# Tuning a minibinder against a Tupanvirus autophagy-related protein

The target is an autophagy-related protein from Tupanvirus, or possibly one domain of it.

Target sequence: MNKNKLTLGEKCIQIYPNKIPIIVNLKNINVTNFNNKFLVENDIEMSYVLVIIRRKIRIAHNESLCMFIGNNLVDSPDLVSTFYSKYKNQNDGCLHITVCKQNIFGK

Its site spans two helices and the strands between them, with hydrophobic patches bordered by charged side chains. The binder is a helical protein of 89 residues.

Starting binder: SLNLSEEGLTEIEKEIAKMDDSSKLARIAEILHKFYGLTDDELIRLFNIDSEELERLQEEFLEAAMKYGPKSPEAQKVFEKIMEIYNAN

Computed backbone of the complex, before any changes:
Amino acid sequence: MNKNKLTLGEKCIQIYPNKIPIIVNLKNINVTNFNNKFLVENDIEMSYVLVIIRRKIRIAHNESLCMFIGNNLVDSPDLVSTFYSKYKNQNDGCLHITVCKQNIFGK
Amino acid sequence: SLNLSEEGLTEIEKEIAKMDDSSKLARIAEILHKFYGLTDDELIRLFNIDSEELERLQEEFLEAAMKYGPKSPEAQKVFEKIMEIYNAN
């Protein structure tokens, strides 16, 4: 008989109903052995996710980072759950975040 | 016999088990920012201190803040110890 497989995100929430599965994509940031899949509580603001990412990649204090979901800059104090509801990836059920340096040529 | 179904389903579960559960660290950062006024720069500097005692104090701080409240006397006492290490570094 055919059983529907849960996506990664759906299974995550089944196990941890108050947490949000996040997949981080680093753009132009070279880090070895980076674990790019995170769980955070759903009522955490997105800005604290960036603090955690900075800690995990150990980037220099003077390097500014930006966080994007698709083409949308994350610059508000909204909760992770708000962004998840709006932007979760339908294929894997996770929130995909791109982190890049806030630096263009000459910075 | 009972374990066969778990092995048959386990690739997603294995992947979930490998995920970085940063819930505690994110909550600590939130509490320190919202209730104690640490800036992003201060949080980054604090979290870059490589100290086993600091890691233990952060766990103790979170436990106290969740149990008694973020600004409870119990949480504030641990916060003061955290800041002693911060100021020494």

The binder's first helix lies against the target's Leu8, Lys11 and Cys12, and the following loop pairs with the target strand around Leu39. Its second and third helices cover the target's Tyr48, Val51 and Ile52, reaching toward Arg54 and Arg55.

Every structure and binding verdict here comes from a computed prediction, not a measurement. All mutations are in the binder, and each variant is compared with the working design, meaning the best so far.

## Variant 1

Aspartate 40 to leucine changes a third-helix residue with no steady target contact. The predicted call: better, so this becomes the working design.

Leu40 packs against the target's Tyr48, although binder Ser23 and His33 lose hydrogen bonds to the target. A hydrophobic side chain probably suits that aromatic ring better than a carboxylate, which is costly to shield from water.

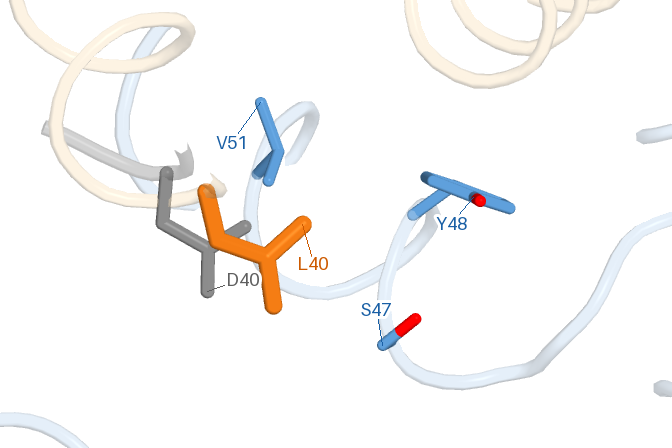
Aspartate 40 to leucine near Ser47, Tyr48 and Val51, with the old side chain gray, the new one orange and target residues blue. In every panel, a dashed line is a polar contact in that particular model; some don't hold up in repeat predictions, and the text doesn't count them.

## Variant 2

Arginine 45 to methionine replaces a third-helix residue that only grazes the target's His61. If it goes ahead, the working design is predicted to remain the better binder by far.

The variant has no reliable docked position. So faint a contact doesn't explain this, though the arginine might matter to the binder's own structure or charge balance.

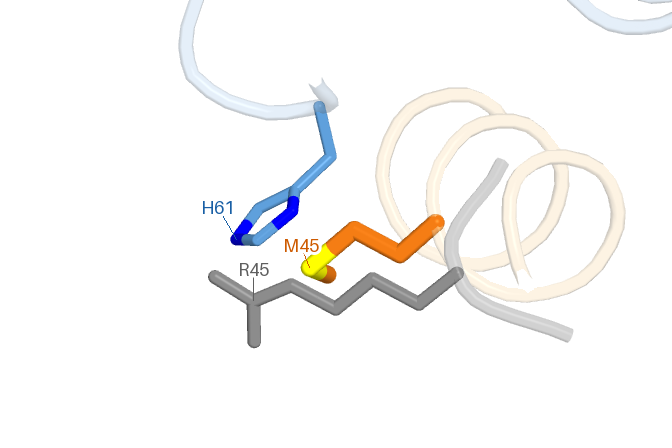
Arginine 45 to methionine beside the target's His61.

## Variant 3

Isoleucine 44 to leucine alters a third-helix residue resting on the target's Val51, Arg54 and His61. Against the working design, predicted binding is about a tie, and Ile44 stays.

Leu44 keeps Arg54 and His61 but loses Val51, and a few contacts elsewhere drop out, including binder Leu40 with target Tyr48. The position seems to tolerate a differently shaped aliphatic side chain.

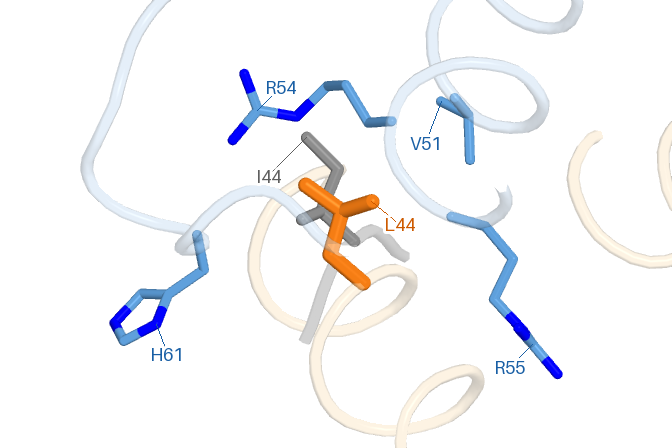
Isoleucine 44 to leucine among the target's Val51, Arg54, Arg55 and His61.

## Variant 4

Leucine 4 to tryptophan falls in the N-terminal loop, with no steady hold on the target. The predicted call: far worse.

Trp4 makes no steady contact either, and binder Glu30 loses its packing against target Ile44. That hardly accounts for the drop, so the bulky ring may be disturbing the binder itself.

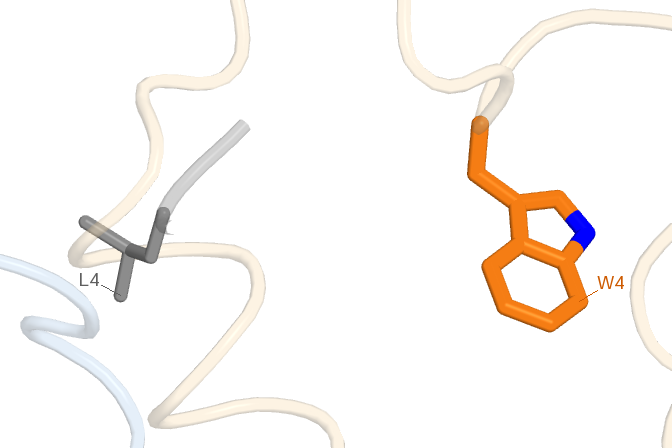
Leucine 4 to tryptophan, old binder overlaid on the new pose, with no target residue close enough to draw.

## Variant 5

This variant combines glutamate 15 to valine, lysine 18 to methionine, alanine 29 to glutamine and glutamate 30 to proline. In the first helix, Glu15 packs against the target's Leu8 and Lys37, forming a salt bridge with the latter, and Lys18 hydrogen-bonds through its backbone to target Asn35. In the second, Ala29 brushes target Tyr48, and Glu30 covers target Ile44 and Tyr48. If these go ahead, the working design is expected to be much the better binder.

Val15 loses the salt bridge, Met18 keeps the backbone bond, Gln29 adds contacts with target Tyr48 and Val51, and Pro30 loses target Ile44. A helix-breaking proline and the missing charge pair are both plausible causes, but neither is isolated.

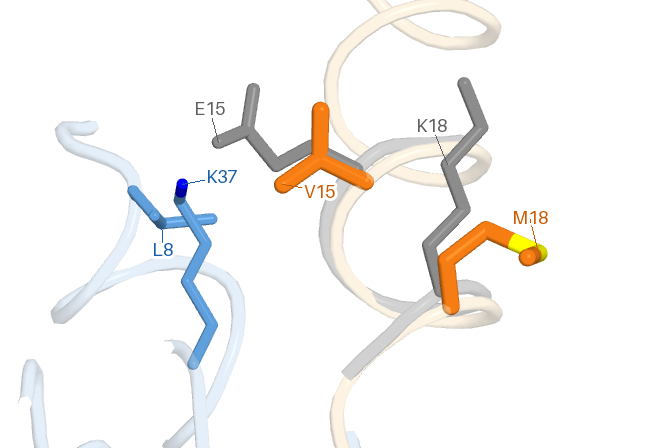
Glutamate 15 to valine and lysine 18 to methionine, with the target's Leu8 and Lys37.

## Variant 6

Aspartate 20 to glutamate lengthens a loop residue that pairs backbones with the target's Lys37 and Leu39, packs against Phe38 and forms a salt bridge with Lys56. Against the working design, the predicted advantage goes to the variant, and Glu20 is carried forward.

Glu20 keeps the backbone bonds and salt bridge. Binder Met19 takes over the contact with target Phe38, and binder Ser23 regains its hydrogen bond to the target's Glu41 backbone. The extra methylene may let the loop settle while the charge still reaches its partner.

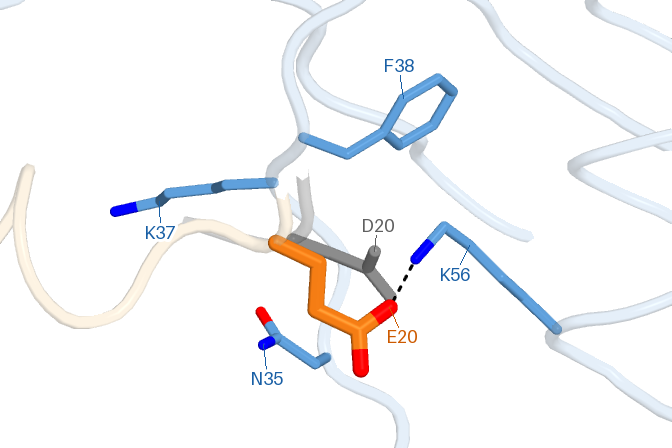
Aspartate 20 to glutamate with the target's Asn35, Lys37, Phe38 and Lys56.

## Variant 7

The mutations are isoleucine 12 to tryptophan, glutamate 20 to tyrosine, histidine 33 to leucine and lysine 34 to leucine. Ile12 packs against the target's Leu8 and Lys11, and Glu20 binds the target strand and Lys56. In the second helix, His33 rests on target Tyr48 and Lys34 pairs with target Glu45. The predicted call: far worse.

No dependable complex emerges. Removing salt bridges while adding bulky rings could explain it, but the blame can't be divided.

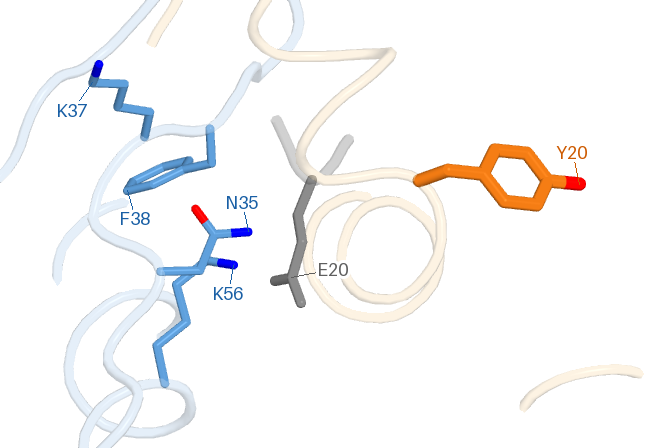
Glutamate 20 to tyrosine, overlaid on the earlier pose, near the target's Lys37, Phe38 and Lys56.

## Variant 8

Serine 22 to isoleucine changes a loop residue whose backbone bonds to that of the target's Leu39. If it goes ahead, the working design is predicted to be roughly matched, so Ser22 stays.

Ile22 keeps that bond and packs against the target's Phe38, Val40 and Ile52. Meanwhile binder Met19 loses Phe38 and binder Ala26 loses Ile52, so the larger side chain may mostly redistribute existing packing.

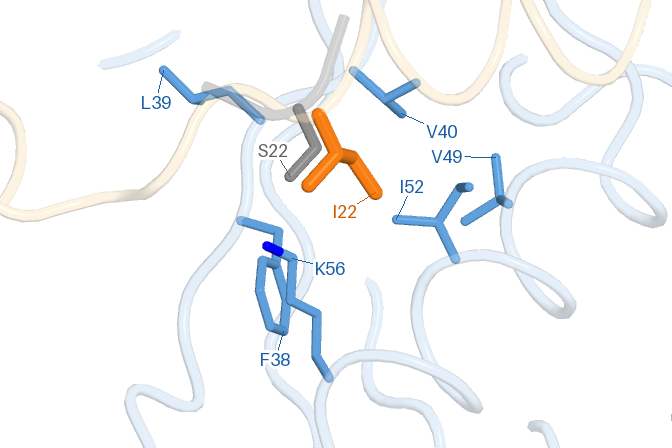
Serine 22 to isoleucine among the target's Phe38, Leu39, Val40 and Ile52.

## Variant 9

This variant brings isoleucine 44 to valine, phenylalanine 47 to tyrosine, glutamate 55 to aspartate and glutamate 59 to methionine. In the third helix, Ile44 touches the target's Val51, Arg54 and His61, and Phe47 its Val51 and Arg55. In the fourth, Glu55 pairs with target Arg55, while Glu59 has no steady contact. Against the working design, the variant has the predicted advantage, and all four mutations are kept.

Val44 and Tyr47 retain their partners, while Asp55 and Met59 make no steady contact. New salt bridges join binder Glu20, Asp41 and Asp50 to target Arg55, Arg54 and Arg58, respectively. Better charge pairing along this basic patch may be the reason, though no single mutation can take the credit.

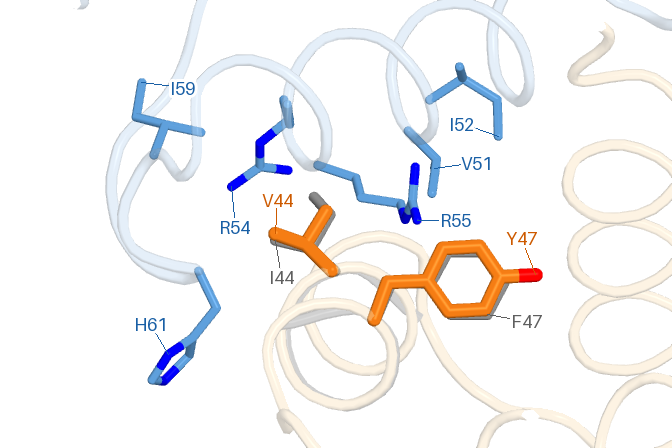
Isoleucine 44 to valine and phenylalanine 47 to tyrosine, with the target's Val51, Arg54, Arg55 and His61.

## Variant 10

Glutamate 20 to leucine replaces the loop residue that now bonds to the target's Leu39 backbone and pairs with its Arg55 and Lys56. The predicted call: worse.

Leu20 gives up those interactions and packs against the target's Tyr16 and Lys19 instead. Hydrophobic contact there is apparently a poor substitute for an acid facing basic residues.

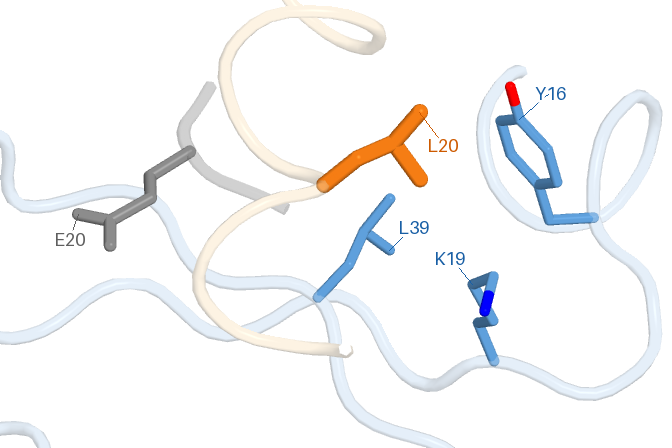
Glutamate 20 to leucine, old binder overlaid on the new pose, with the target's Tyr16, Lys19 and Leu39.

## Variant 11

Methionine 19 to glutamate alters the loop residue nestled among the target's Cys12, Pro21, Lys37, Phe38 and Leu39. If it goes ahead, the working design is predicted to bind far better than the variant.

The binder shifts position. Glu19 finds target Asn35 and Lys56 but leaves Cys12, Pro21 and Leu39, and binder Glu15 loses its salt bridge to target Lys37. This largely hydrophobic pocket probably cannot accommodate a charge.

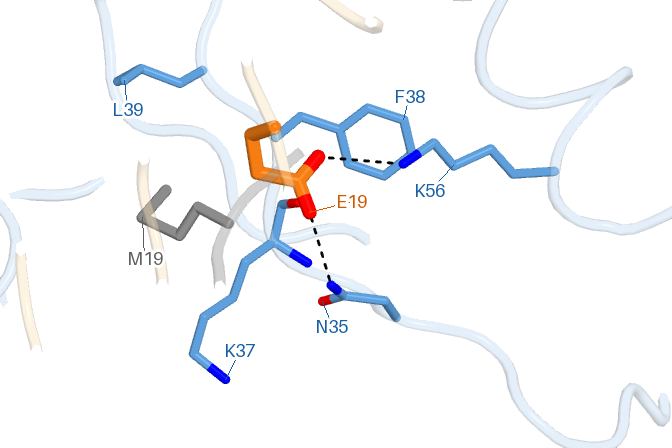
Methionine 19 to glutamate, old binder overlaid on the new pose, with the target's Asn35, Lys37, Phe38 and Lys56.

## Variant 12

Here the mutations are isoleucine 12 to methionine, isoleucine 16 to lysine, glutamate 20 to arginine and alanine 29 to aspartate. Both isoleucines pack against the target's Leu8 and Lys11, with Ile16 also reaching Cys12 and Ile15. Glu20 pairs with target Arg55 and Lys56, and Ala29 grazes target Tyr48 and Val51. Against the working design, the prediction gives the working design a large advantage.

The model cannot place the variant with confidence. Charges introduced at hydrophobic surfaces and an arginine facing basic residues could each contribute.

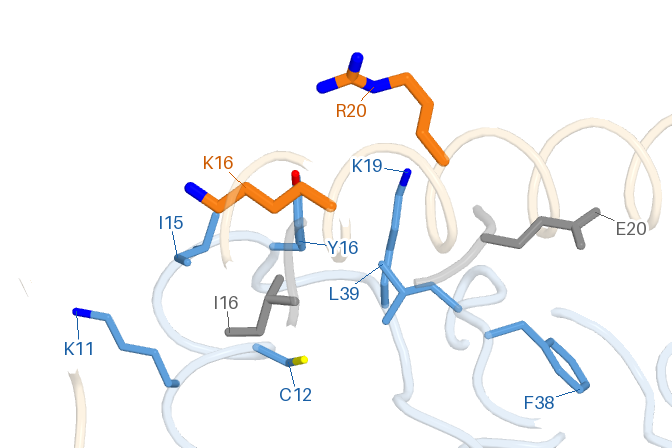
Isoleucine 16 to lysine and glutamate 20 to arginine, overlaid on the earlier pose, near the target's Lys11, Cys12, Ile15 and Phe38.

## Variant 13

This variant combines glutamate 20 to aspartate, valine 44 to leucine, tyrosine 47 to phenylalanine and asparagine 48 to alanine. Glu20 pairs with the target's Arg55 and Lys56, Val44 and Tyr47 cover the target around Val51, and Asn48, in the third helix, makes a backbone hydrogen bond to target Arg58. The predicted call: far worse.

There is no reliable pose. Asp20, Leu44 and Phe47 have all appeared in docked designs, so the cause could be Ala48 or the combination. Even conservative mutations can be costly together.

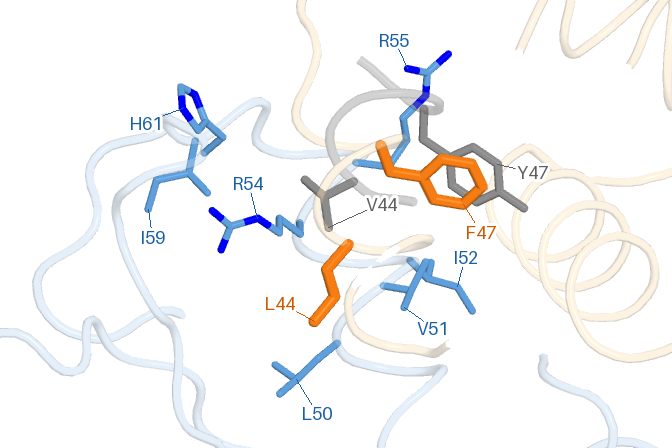
Valine 44 to leucine and tyrosine 47 to phenylalanine, with the target's Val51, Arg54, Arg55 and His61.

## Variant 14

Leucine 2 to glutamate changes an N-terminal loop residue with no steady target contact. If it goes ahead, it is expected to roughly match the working design, so Leu2 stays.

Glu2 also stays clear of the target, which probably explains the indifference.

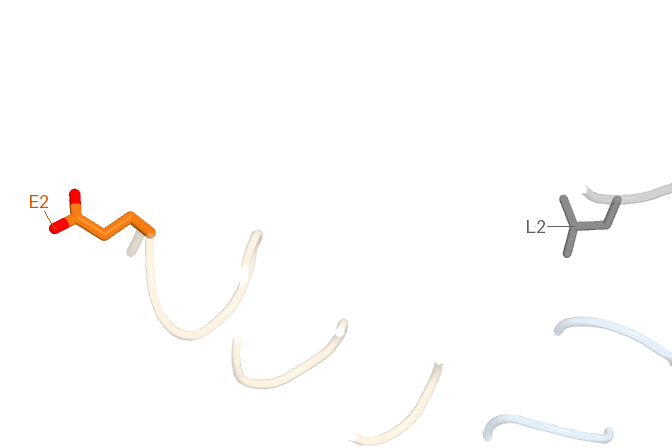
Leucine 2 to glutamate, old binder overlaid on the new pose, with no target residue near enough to show.

## Variant 15

The mutations are glutamate 20 to arginine, alanine 26 to arginine, histidine 33 to valine and leucine 40 to phenylalanine. Glu20 pairs with the target's Arg55 and Lys56, and second-helix Ala26 sits against its Ile44 and Ile52. His33 and Leu40 both touch target Tyr48, with Leu40 also reaching Val51. Against the working design, the variant is at a large predicted disadvantage.

No trustworthy docking is found. Charge repulsion at position 20 and crowding at position 26 are reasonable suspects, though neither is tested alone.

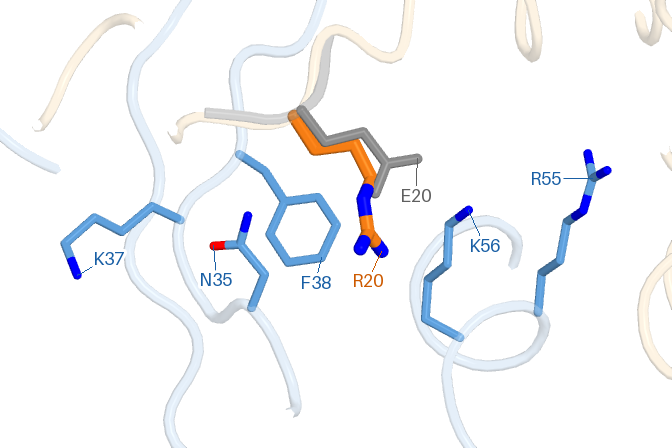
Glutamate 20 to arginine near the target's Lys37, Phe38, Arg55 and Lys56.

## Variant 16

Asparagine 48 to arginine replaces the residue with a backbone hydrogen bond to the target's Arg58. The predicted call: no real difference, and Asn48 stays.

Arg48 instead bonds to the backbone of target Arg54 and Ile57 and packs against Arg55. Other contacts come and go, so gains and losses may cancel.

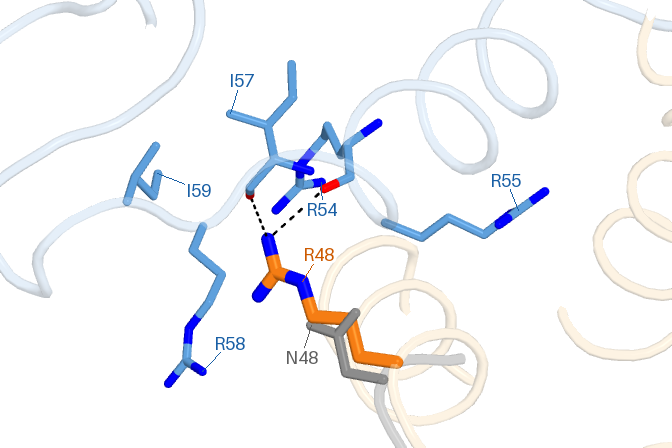
Asparagine 48 to arginine with the target's Arg54, Arg55, Ile57 and Arg58.

## Variant 17

Aspartate 50 to asparagine neutralizes a loop residue paired with the target's Arg58. If it goes ahead, predicted binding roughly matches the working design, which keeps Asp50.

Asn50 makes no steady contact. The lost salt bridge lies at the edge of the site, where exposure to water probably limits its value.

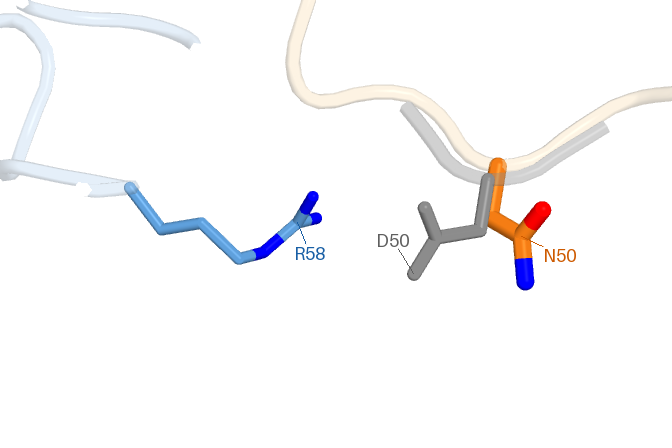
Aspartate 50 to asparagine beside the target's Arg58.

## Variant 18

Alanine 29 to phenylalanine enlarges a second-helix residue that only skims the target's Tyr48 and Val51. Against the working design, the predicted advantage stays with the working design.

Phe29 packs against target Tyr48, Val51 and Ile52. However, binder Glu20 loses its salt bridge to target Arg55, and binder Ala26 and Lys34 lose packing. The ring may wedge its neighbors away from the target.

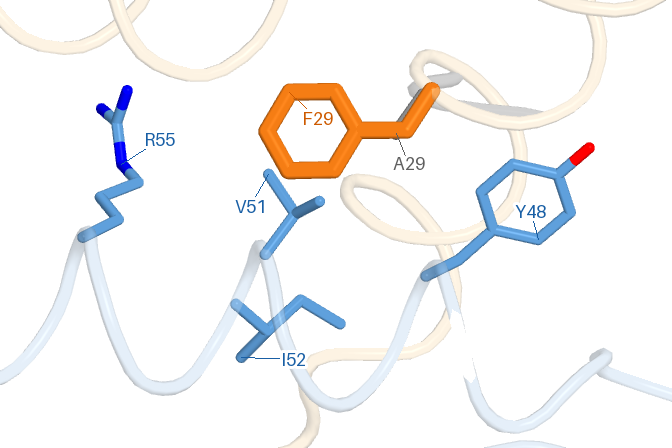
Alanine 29 to phenylalanine among the target's Tyr48, Val51, Ile52 and Arg55.

## Variant 19

This variant has leucine 25 to methionine, arginine 27 to isoleucine, lysine 34 to leucine and valine 44 to lysine. In the second helix, Leu25 rests on the target's Arg55, Arg27 pairs with its Glu41 and Asp43, and Lys34 with its Glu45. Val44 touches target Val51, Arg54 and His61. The predicted call: far worse.

The binder has no convincing docked position. It loses its partners for the target's acidic loop and gains a positive charge beside target Arg54, either of which could hurt.

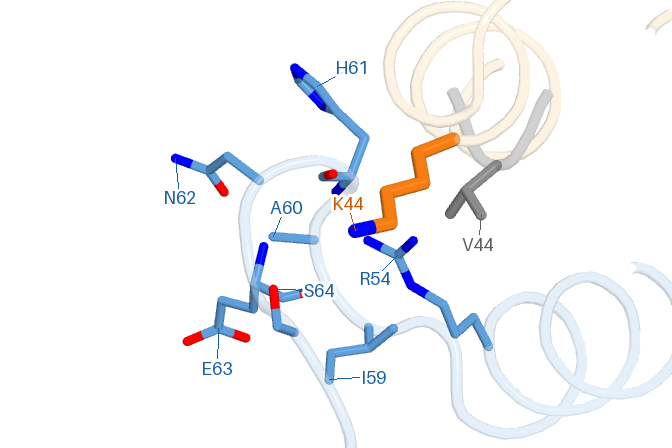
Valine 44 to lysine, overlaid on the earlier pose, near the target's Arg54, Ile59 and His61.

## The final design

Variant 9 is the best overall, carrying Glu20, Leu40, Val44, Tyr47, Asp55 and Met59. It is predicted to bind far better than the starting design, with a confidently modelled interface.

Final binder: SLNLSEEGLTEIEKEIAKMEDSSKLARIAEILHKFYGLTLDELVRLYNIDSEELDRLQMEFLEAAMKYGPKSPEAQKVFEKIMEIYNAN

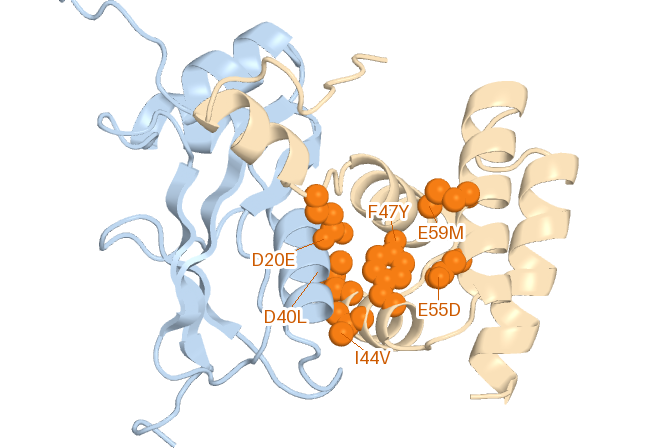
The final complex, with the target pale blue, the binder pale orange and side chains that differ from the start as orange spheres.

## What this target wants

The predictions most clearly favor a hydrophobic binder residue 19 in the pocket around target Pro21 and Leu39, an acidic residue 20 facing target Arg55 and Lys56 (glutamate over aspartate), and leucine over aspartate at position 40, against target Tyr48.

The favored designs also keep backbone pairing between the binder's loop and target Leu39, and binder Ile12 and Ile16 against the target's first helix. They have small residues at binder positions 26 and 29, an aliphatic residue at 44 and an aromatic one at 47. Binder Arg27 and Lys34 face the target's acidic loop, although they are only tested in groups. Binder positions 2, 22, 48 and 50 each tolerate the single mutation tried.

The predictions argue against a charge at binder position 19, losing the acid at 20, and a bulky ring at 29. They also favor keeping binder Leu4 and Arg45, whose importance isn't apparent from their target contacts.